Reading side-chain changes in a minibinder against a Thermus response regulator

Target sequence: MAALSDALLFMSRNEALRAYLELVLTEKGIPVVYFDSAREGLFWLVDHTPRAILLDTDLDVDPFAVASRIRHVRRLKDIPLGVIIEPQEKLRTTAEVVRVRPLEKPLTREKLFGFLQAG

Starting binder sequence: PTPEEILREIRRSKARSERLYERVAGKGPGGASPREEAELASSLTKTRNLMEYAFENVQLTPAQNREIVRLMREFLELIRADMRRRA

The target comes from a Thermus response regulator with CheY-like receiver, AAA-type ATPase and DNA-binding domains, and may represent just one domain. The site follows a target helix from Glu15 to Glu27, where Ala16, Leu17, Ala19, Tyr20, Leu23 and Val24 offer a largely nonpolar surface bordered by glutamates. Beside it lie the target's Pro106 to Thr108 loop and Arg109. The 87-residue binder faces this site with its second and third helices.

Every structure and every effect on binding described here is predicted by computation, not measured. Each variant is made from the best design so far, called the parent, and compared with it. All changes are in the binder.

What happens with Arg48His, in helix 2, where the arginine lies against target Glu27 and forms a salt bridge with it?

Prediction: Binding is far weaker, and the variant cannot be placed reliably on the target. Histidine is shorter and mostly uncharged, so it probably cannot maintain the pairing with Glu27.

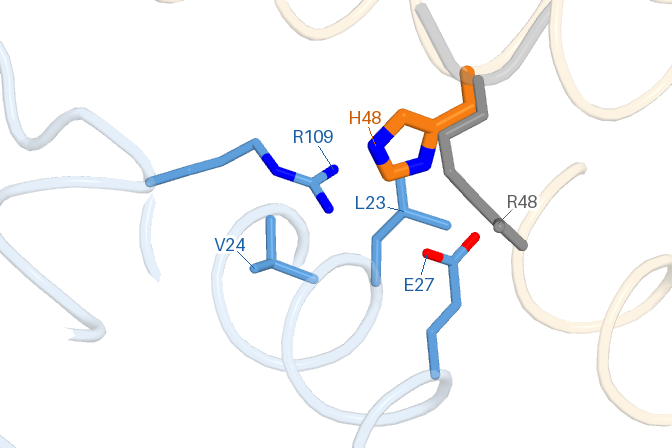
Arg48His, with the old side chain in gray, the new one in orange, and target Leu23, Val24, Glu27 and Arg109 in blue. Only one of the repeated predictions is pictured each time, with dashes for its possible hydrogen bonds; only those that persist from model to model count as bonds in the text.

In helix 3, binder Met72 rests on target Ala19. How does Met72Gln fare?

Prediction: This variant binds much more weakly, with no dependable bound arrangement. Glutamine is similar in length to methionine, which suggests that the trouble is a polar amide on a nonpolar patch.

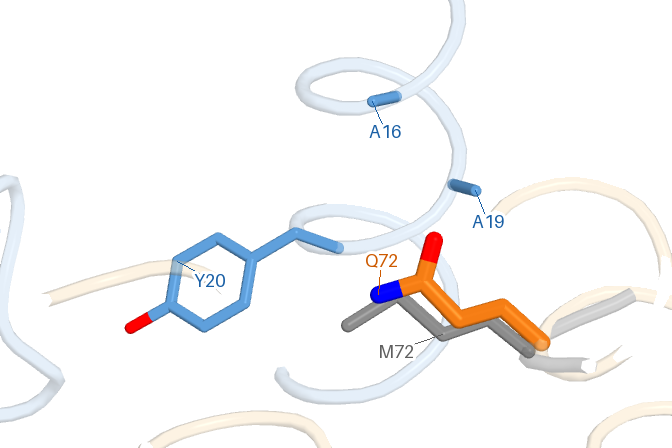
Met72Gln beside target Ala16, Ala19 and Tyr20.

What does Pro34Ala do, at a helix 2 position with no lasting contact with the target?

Prediction: Binding is about the same, and the parent stays. The alanine also makes no regular contact. The salt bridge from binder Arg48 to target Glu27 drops out of this model, for no evident reason.

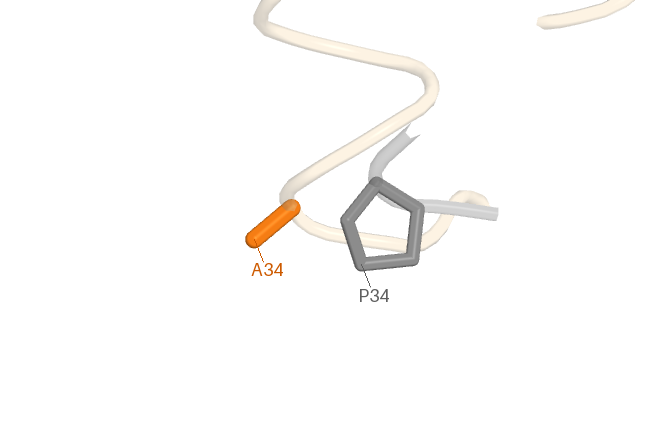
Pro34Ala, with no target residue near enough to draw.

Binder Asn65, in helix 3, only grazes target Ala16. What follows from Asn65Asp?

Prediction: Binding weakens. The aspartate has no consistent contact with the target. So small a loss explains little, though adding negative charge near an already acidic site may be unfavorable.

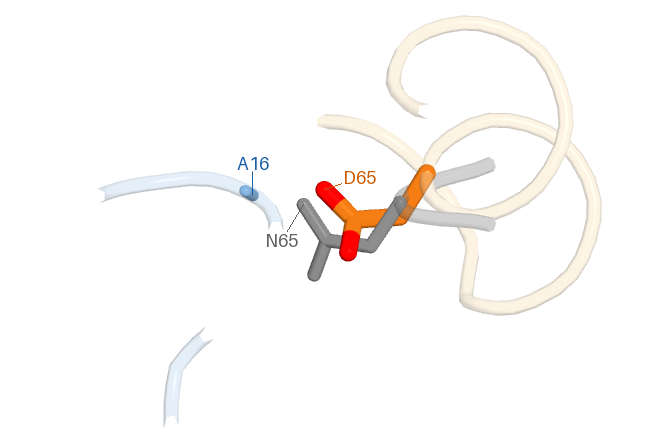
Asn65Asp with target Ala16.

From helix 2, binder Glu56 hydrogen-bonds to target Tyr20 and leans on Thr108. How does Glu56Ala compare?

Prediction: Binding is essentially unchanged, and the change is not kept. Alanine merely brushes target Pro106, so the glutamate's contacts appear dispensable in this parent.

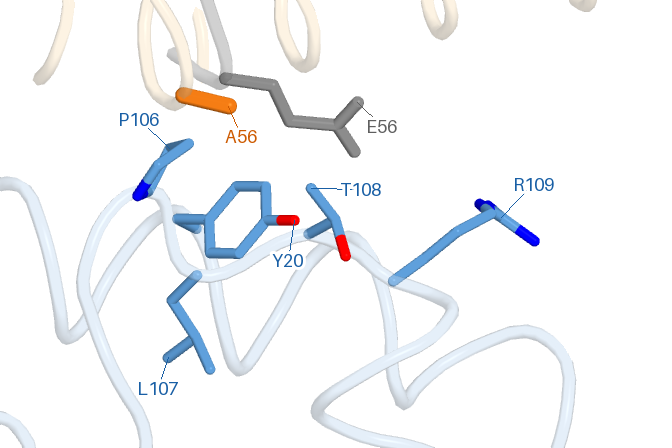
Glu56Ala with target Tyr20, Pro106, Leu107, Thr108 and Arg109.

What about Arg8Ala, which removes a charge from helix 1 at a position that does not engage the target?

Prediction: There is no appreciable difference in binding, so the arginine remains. Alanine does not engage the target either, as expected for a position outside the interface.

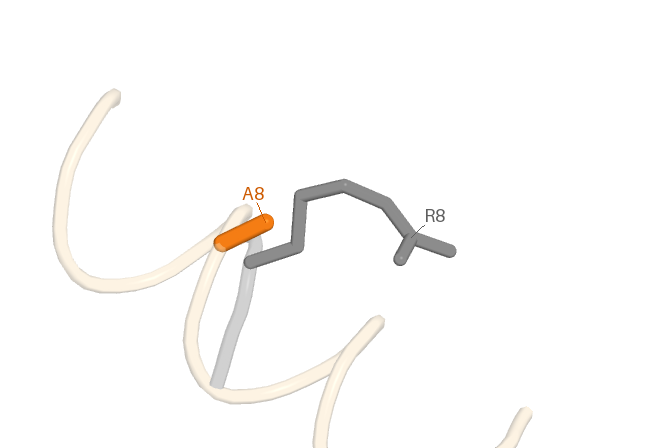
Arg8Ala, with no target residue in drawing range.

The ring of binder Phe55, in helix 2, sits against target Ala16, Leu17 and Tyr20. What is the effect of Phe55Glu?

Prediction: Binding becomes far weaker, and no convincing complex emerges. The likely cost is twofold: hydrophobic packing is lost, and a charged group would have to shed water to occupy a nonpolar surface.

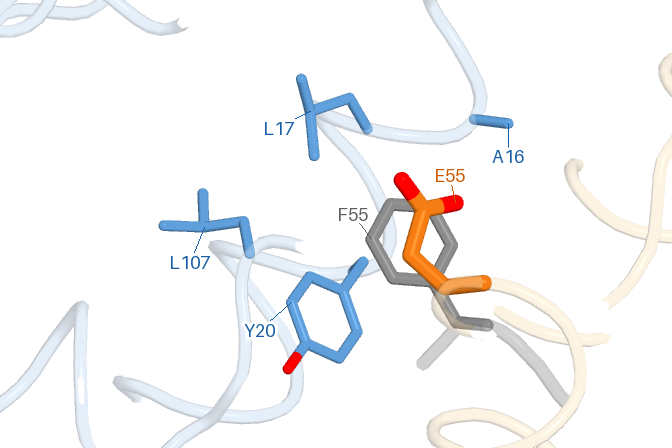
Phe55Glu among target Ala16, Leu17, Tyr20 and Leu107.

Binder Glu52, in helix 2, touches target Tyr20, Val24 and Arg109, forming a salt bridge with the arginine. Does Glu52Gln alter binding?

Prediction: Binding holds roughly level, and the parent is retained. Glutamine still lies against Tyr20 and Arg109, without the salt bridge or the Val24 contact. Packing may matter more than charge here.

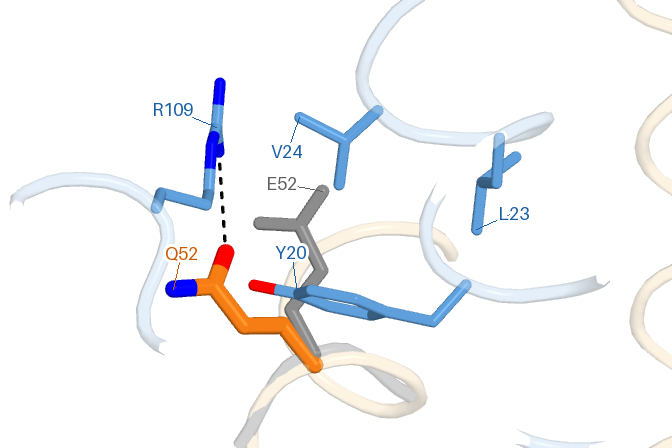
Glu52Gln with target Tyr20, Leu23, Val24 and Arg109.

Binder Gly26, in helix 1, has no regular partner on the target. What does Gly26Arg bring?

Prediction: Binding is much as before, so glycine stays. Even the long arginine finds no lasting partner, which probably accounts for the lack of effect.

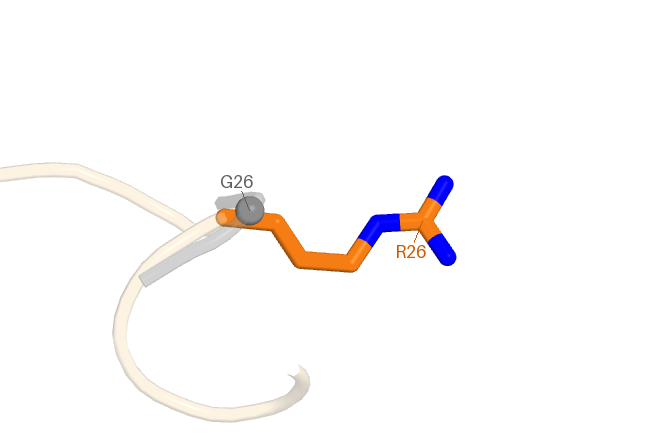
Gly26Arg, with no target residue close enough to show.

How does Phe55Gln fare, putting a neutral amide where the helix 2 ring meets target Ala16, Leu17 and Tyr20?

Prediction: The variant binds more weakly than the parent. Glutamine keeps Leu17 and Tyr20 but loses Ala16, while binder Glu56 gains contact with target Pro106 and binder Met72 with target Tyr20. The setback is milder than with glutamate, suggesting that this patch prefers a nonpolar ring and tolerates charge least.

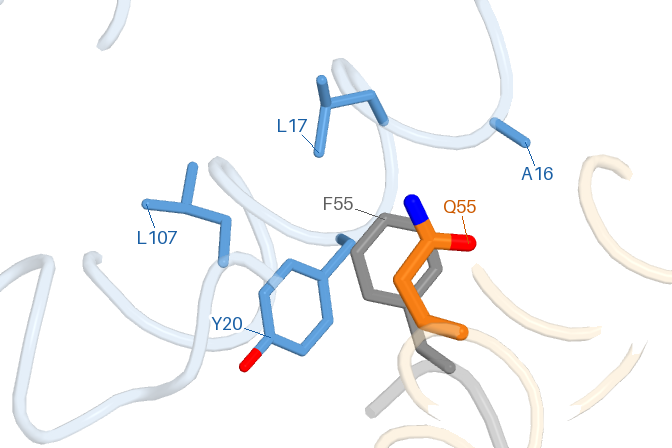
Phe55Gln among target Ala16, Leu17, Tyr20 and Leu107.

Glu56Asp keeps the charge but shortens the helix 2 side chain that reaches target Tyr20 and Thr108. What results?

Prediction: Binding is much weaker, with no trustworthy placement of the binder. Since alanine is tolerated here, lost glutamate contacts are unlikely to be the whole cause. Aspartate may hold its charge in an awkward spot, or unsettle the helix, which it favors less than either alanine or glutamate does.

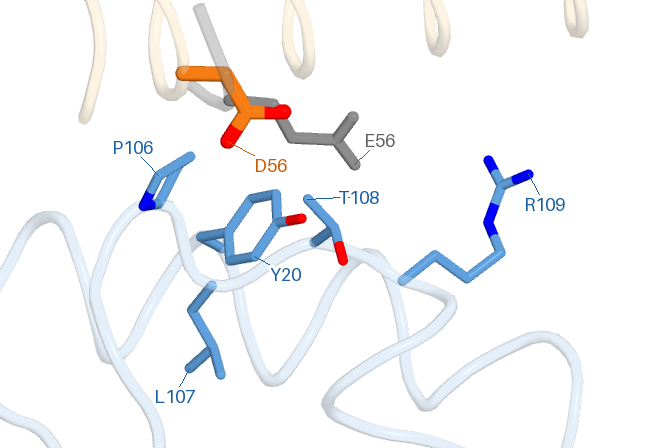
Glu56Asp with target Tyr20, Pro106, Leu107, Thr108 and Arg109.

And Arg48Lys, which exchanges the helix 2 arginine paired with target Glu27 for another positive residue?

Prediction: Binding is stronger, and this variant becomes the parent. Lysine keeps the salt bridge and lies against target Leu23, although it also approaches the like charge of target Arg109. Taken with the histidine result, this suggests that the position needs a positive charge with reach, and that the slimmer lysine fits better.

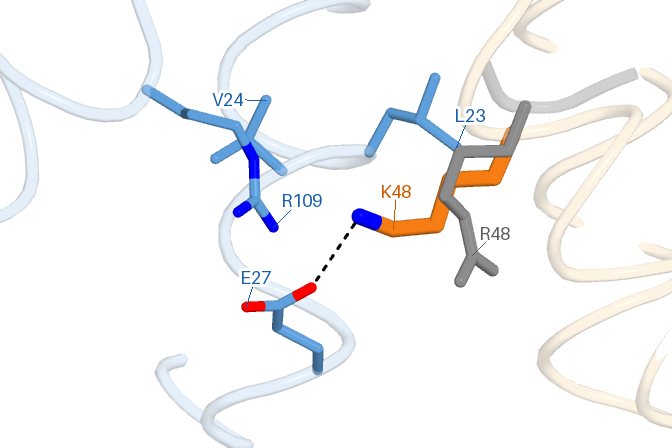
Arg48Lys with target Leu23, Val24, Glu27 and Arg109.

In this parent, Leu76 of helix 3 contacts target Glu22 and Leu23. What does Leu76Glu do?

Prediction: Binding weakens sharply, and the bound arrangement is uncertain. Repulsion from target Glu22 is a plausible cause, along with the loss of a nonpolar neighbor for Leu23.

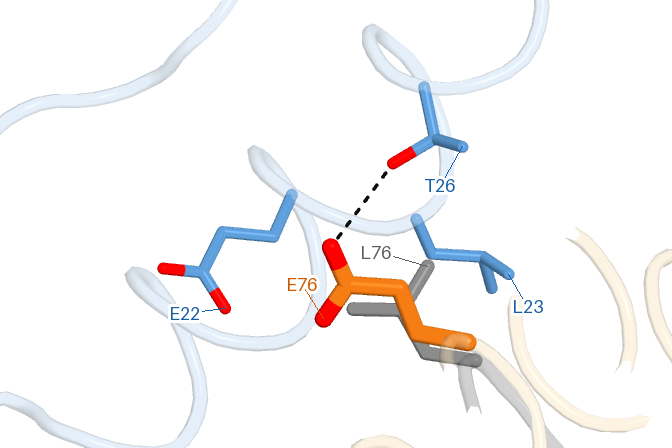
Leu76Glu facing target Glu22, Leu23 and Thr26.

What does Leu76Thr do, placing a smaller, uncharged residue where leucine meets target Glu22 and Leu23?

Prediction: Binding is far stronger, and Thr76 joins Lys48 in the parent. Threonine touches target Thr26, while binder Lys48 gains packing against target Glu27 and binder Met72 against target Tyr20. A compact side chain may let the helices settle together without the repulsion that glutamate would bring.

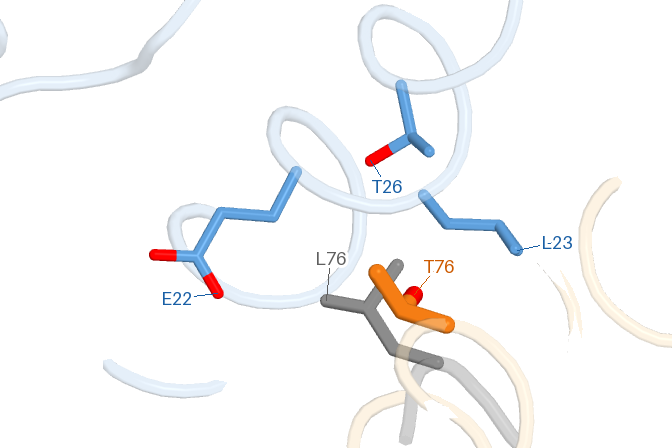
Leu76Thr facing target Glu22, Leu23 and Thr26.

The binder's own Glu22, in helix 1, makes no sustained contact with the target. Does reversing its charge with Glu22Arg matter?

Prediction: Binding stays about level, and the change is set aside. Arginine likewise remains out of contact, so the charge is probably too remote to count.

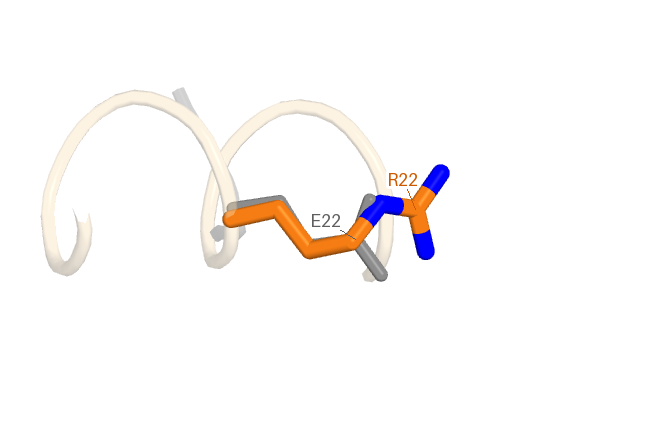
Binder Glu22Arg, with no target residue near enough to appear.

Binder Arg73, in helix 3, forms a salt bridge with target Glu15 but also sits near the positive target Arg18. Which way does Arg73Glu go?

Prediction: Toward weaker binding. Glutamate pairs with Arg18 and now has Glu15 as a like-charged neighbor. Binder Val69 gains contact with Glu15, but binder Lys48 and Glu56 lose their packing against target Leu23 and Tyr20, respectively. The swapped pairing may shift the binder out of its better fit.

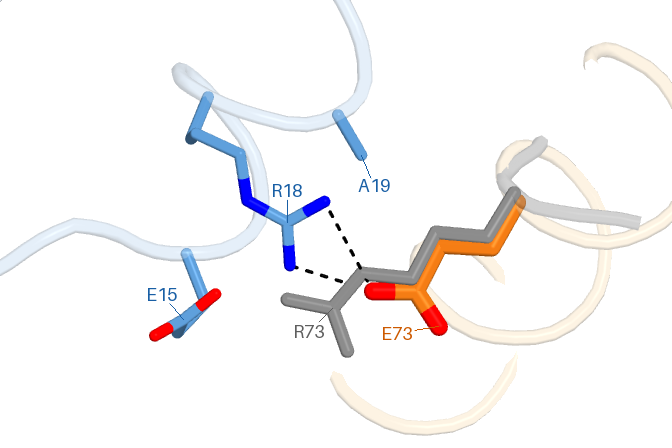
Arg73Glu with target Glu15, Arg18 and Ala19.

Also in helix 3, binder Val69 rests against target Ala16. What comes of Val69Trp?

Prediction: Much weaker binding follows. Tryptophan touches target Glu15 and Ala16 and hydrogen-bonds to the Glu15 backbone. However, binder Arg73 loses its salt bridge to Glu15, along with its proximity to target Arg18. The bulky ring seems to disrupt more than its new contacts repay.

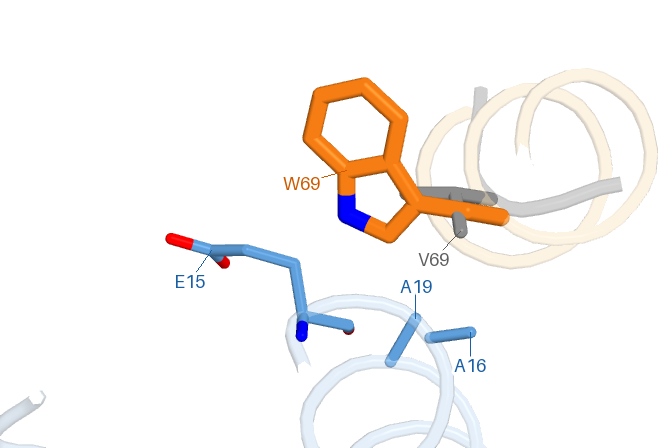
Val69Trp with target Glu15, Ala16 and Ala19.

Binder Tyr53, in helix 2, has no persistent contact with the target. How does Tyr53Asp compare?

Prediction: Binding strengthens, and the change is kept. Aspartate forms a salt bridge with target Arg109, as binder Glu56 now does too, and binder Glu52 gains packing against target Leu23 and Arg109. Binder Lys48 is no longer close to that arginine, while binder Phe75 loses contact with Leu23. The added acid probably draws Arg109 into a more favorable, negatively charged setting.

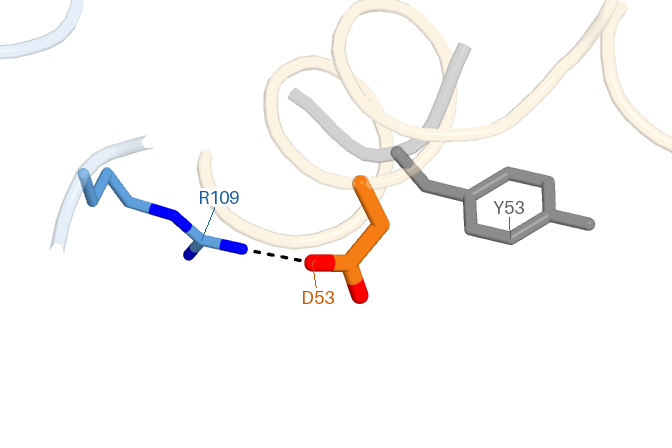
Tyr53Asp with target Arg109.

The best design of the series carries Arg48Lys + Tyr53Asp + Leu76Thr, and its predicted binding is far stronger than that of the start, with a confidently modelled interface.

Its sequence: PTPEEILREIRRSKARSERLYERVAGKGPGGASPREEAELASSLTKTKNLMEDAFENVQLTPAQNREIVRLMREFTELIRADMRRRA

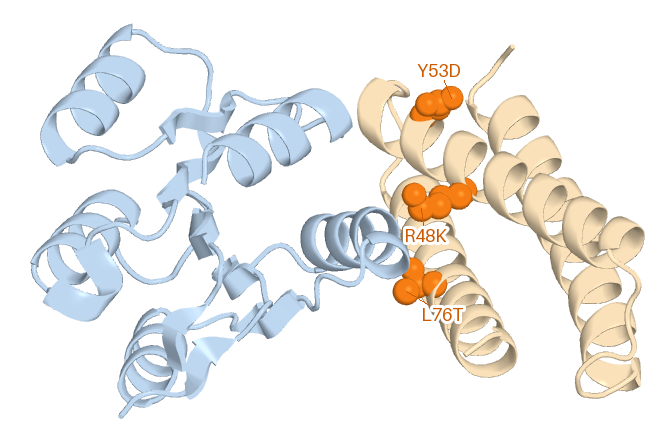
The whole final complex, with the target in pale blue, the binder in pale orange and the side chains that differ from the start as orange spheres.

What does this target want from a binder? The predictions favor a nonpolar center: binder Phe55 against target Ala16, Leu17 and Tyr20, and binder Met72 against target Ala19, Tyr20 and Leu23. Along helix 3 they favor modest size, with valine over tryptophan at 69 and threonine over leucine or glutamate at 76. Binder Met51 also covers target Leu23, and binder Ile79 and Met83 cover target Thr26 and Glu27, though no variant tests these positions.

Around that center, the predictions favor complementary charges: binder Lys48 near target Glu27, binder Arg73 paired with target Glu15, and binder Asp53 joining Glu52 and Glu56 around target Arg109. Either of those two binder glutamates can lose its charge in the starting design with little predicted effect, and the changes tried at binder positions 8, 22, 26 and 34 make little difference. The choices to avoid, for their weaker predicted binding, are polar replacements at 55 or 72, histidine at 48, a bulky ring at 69, aspartate at 56 or 65, and glutamate at 73 or 76.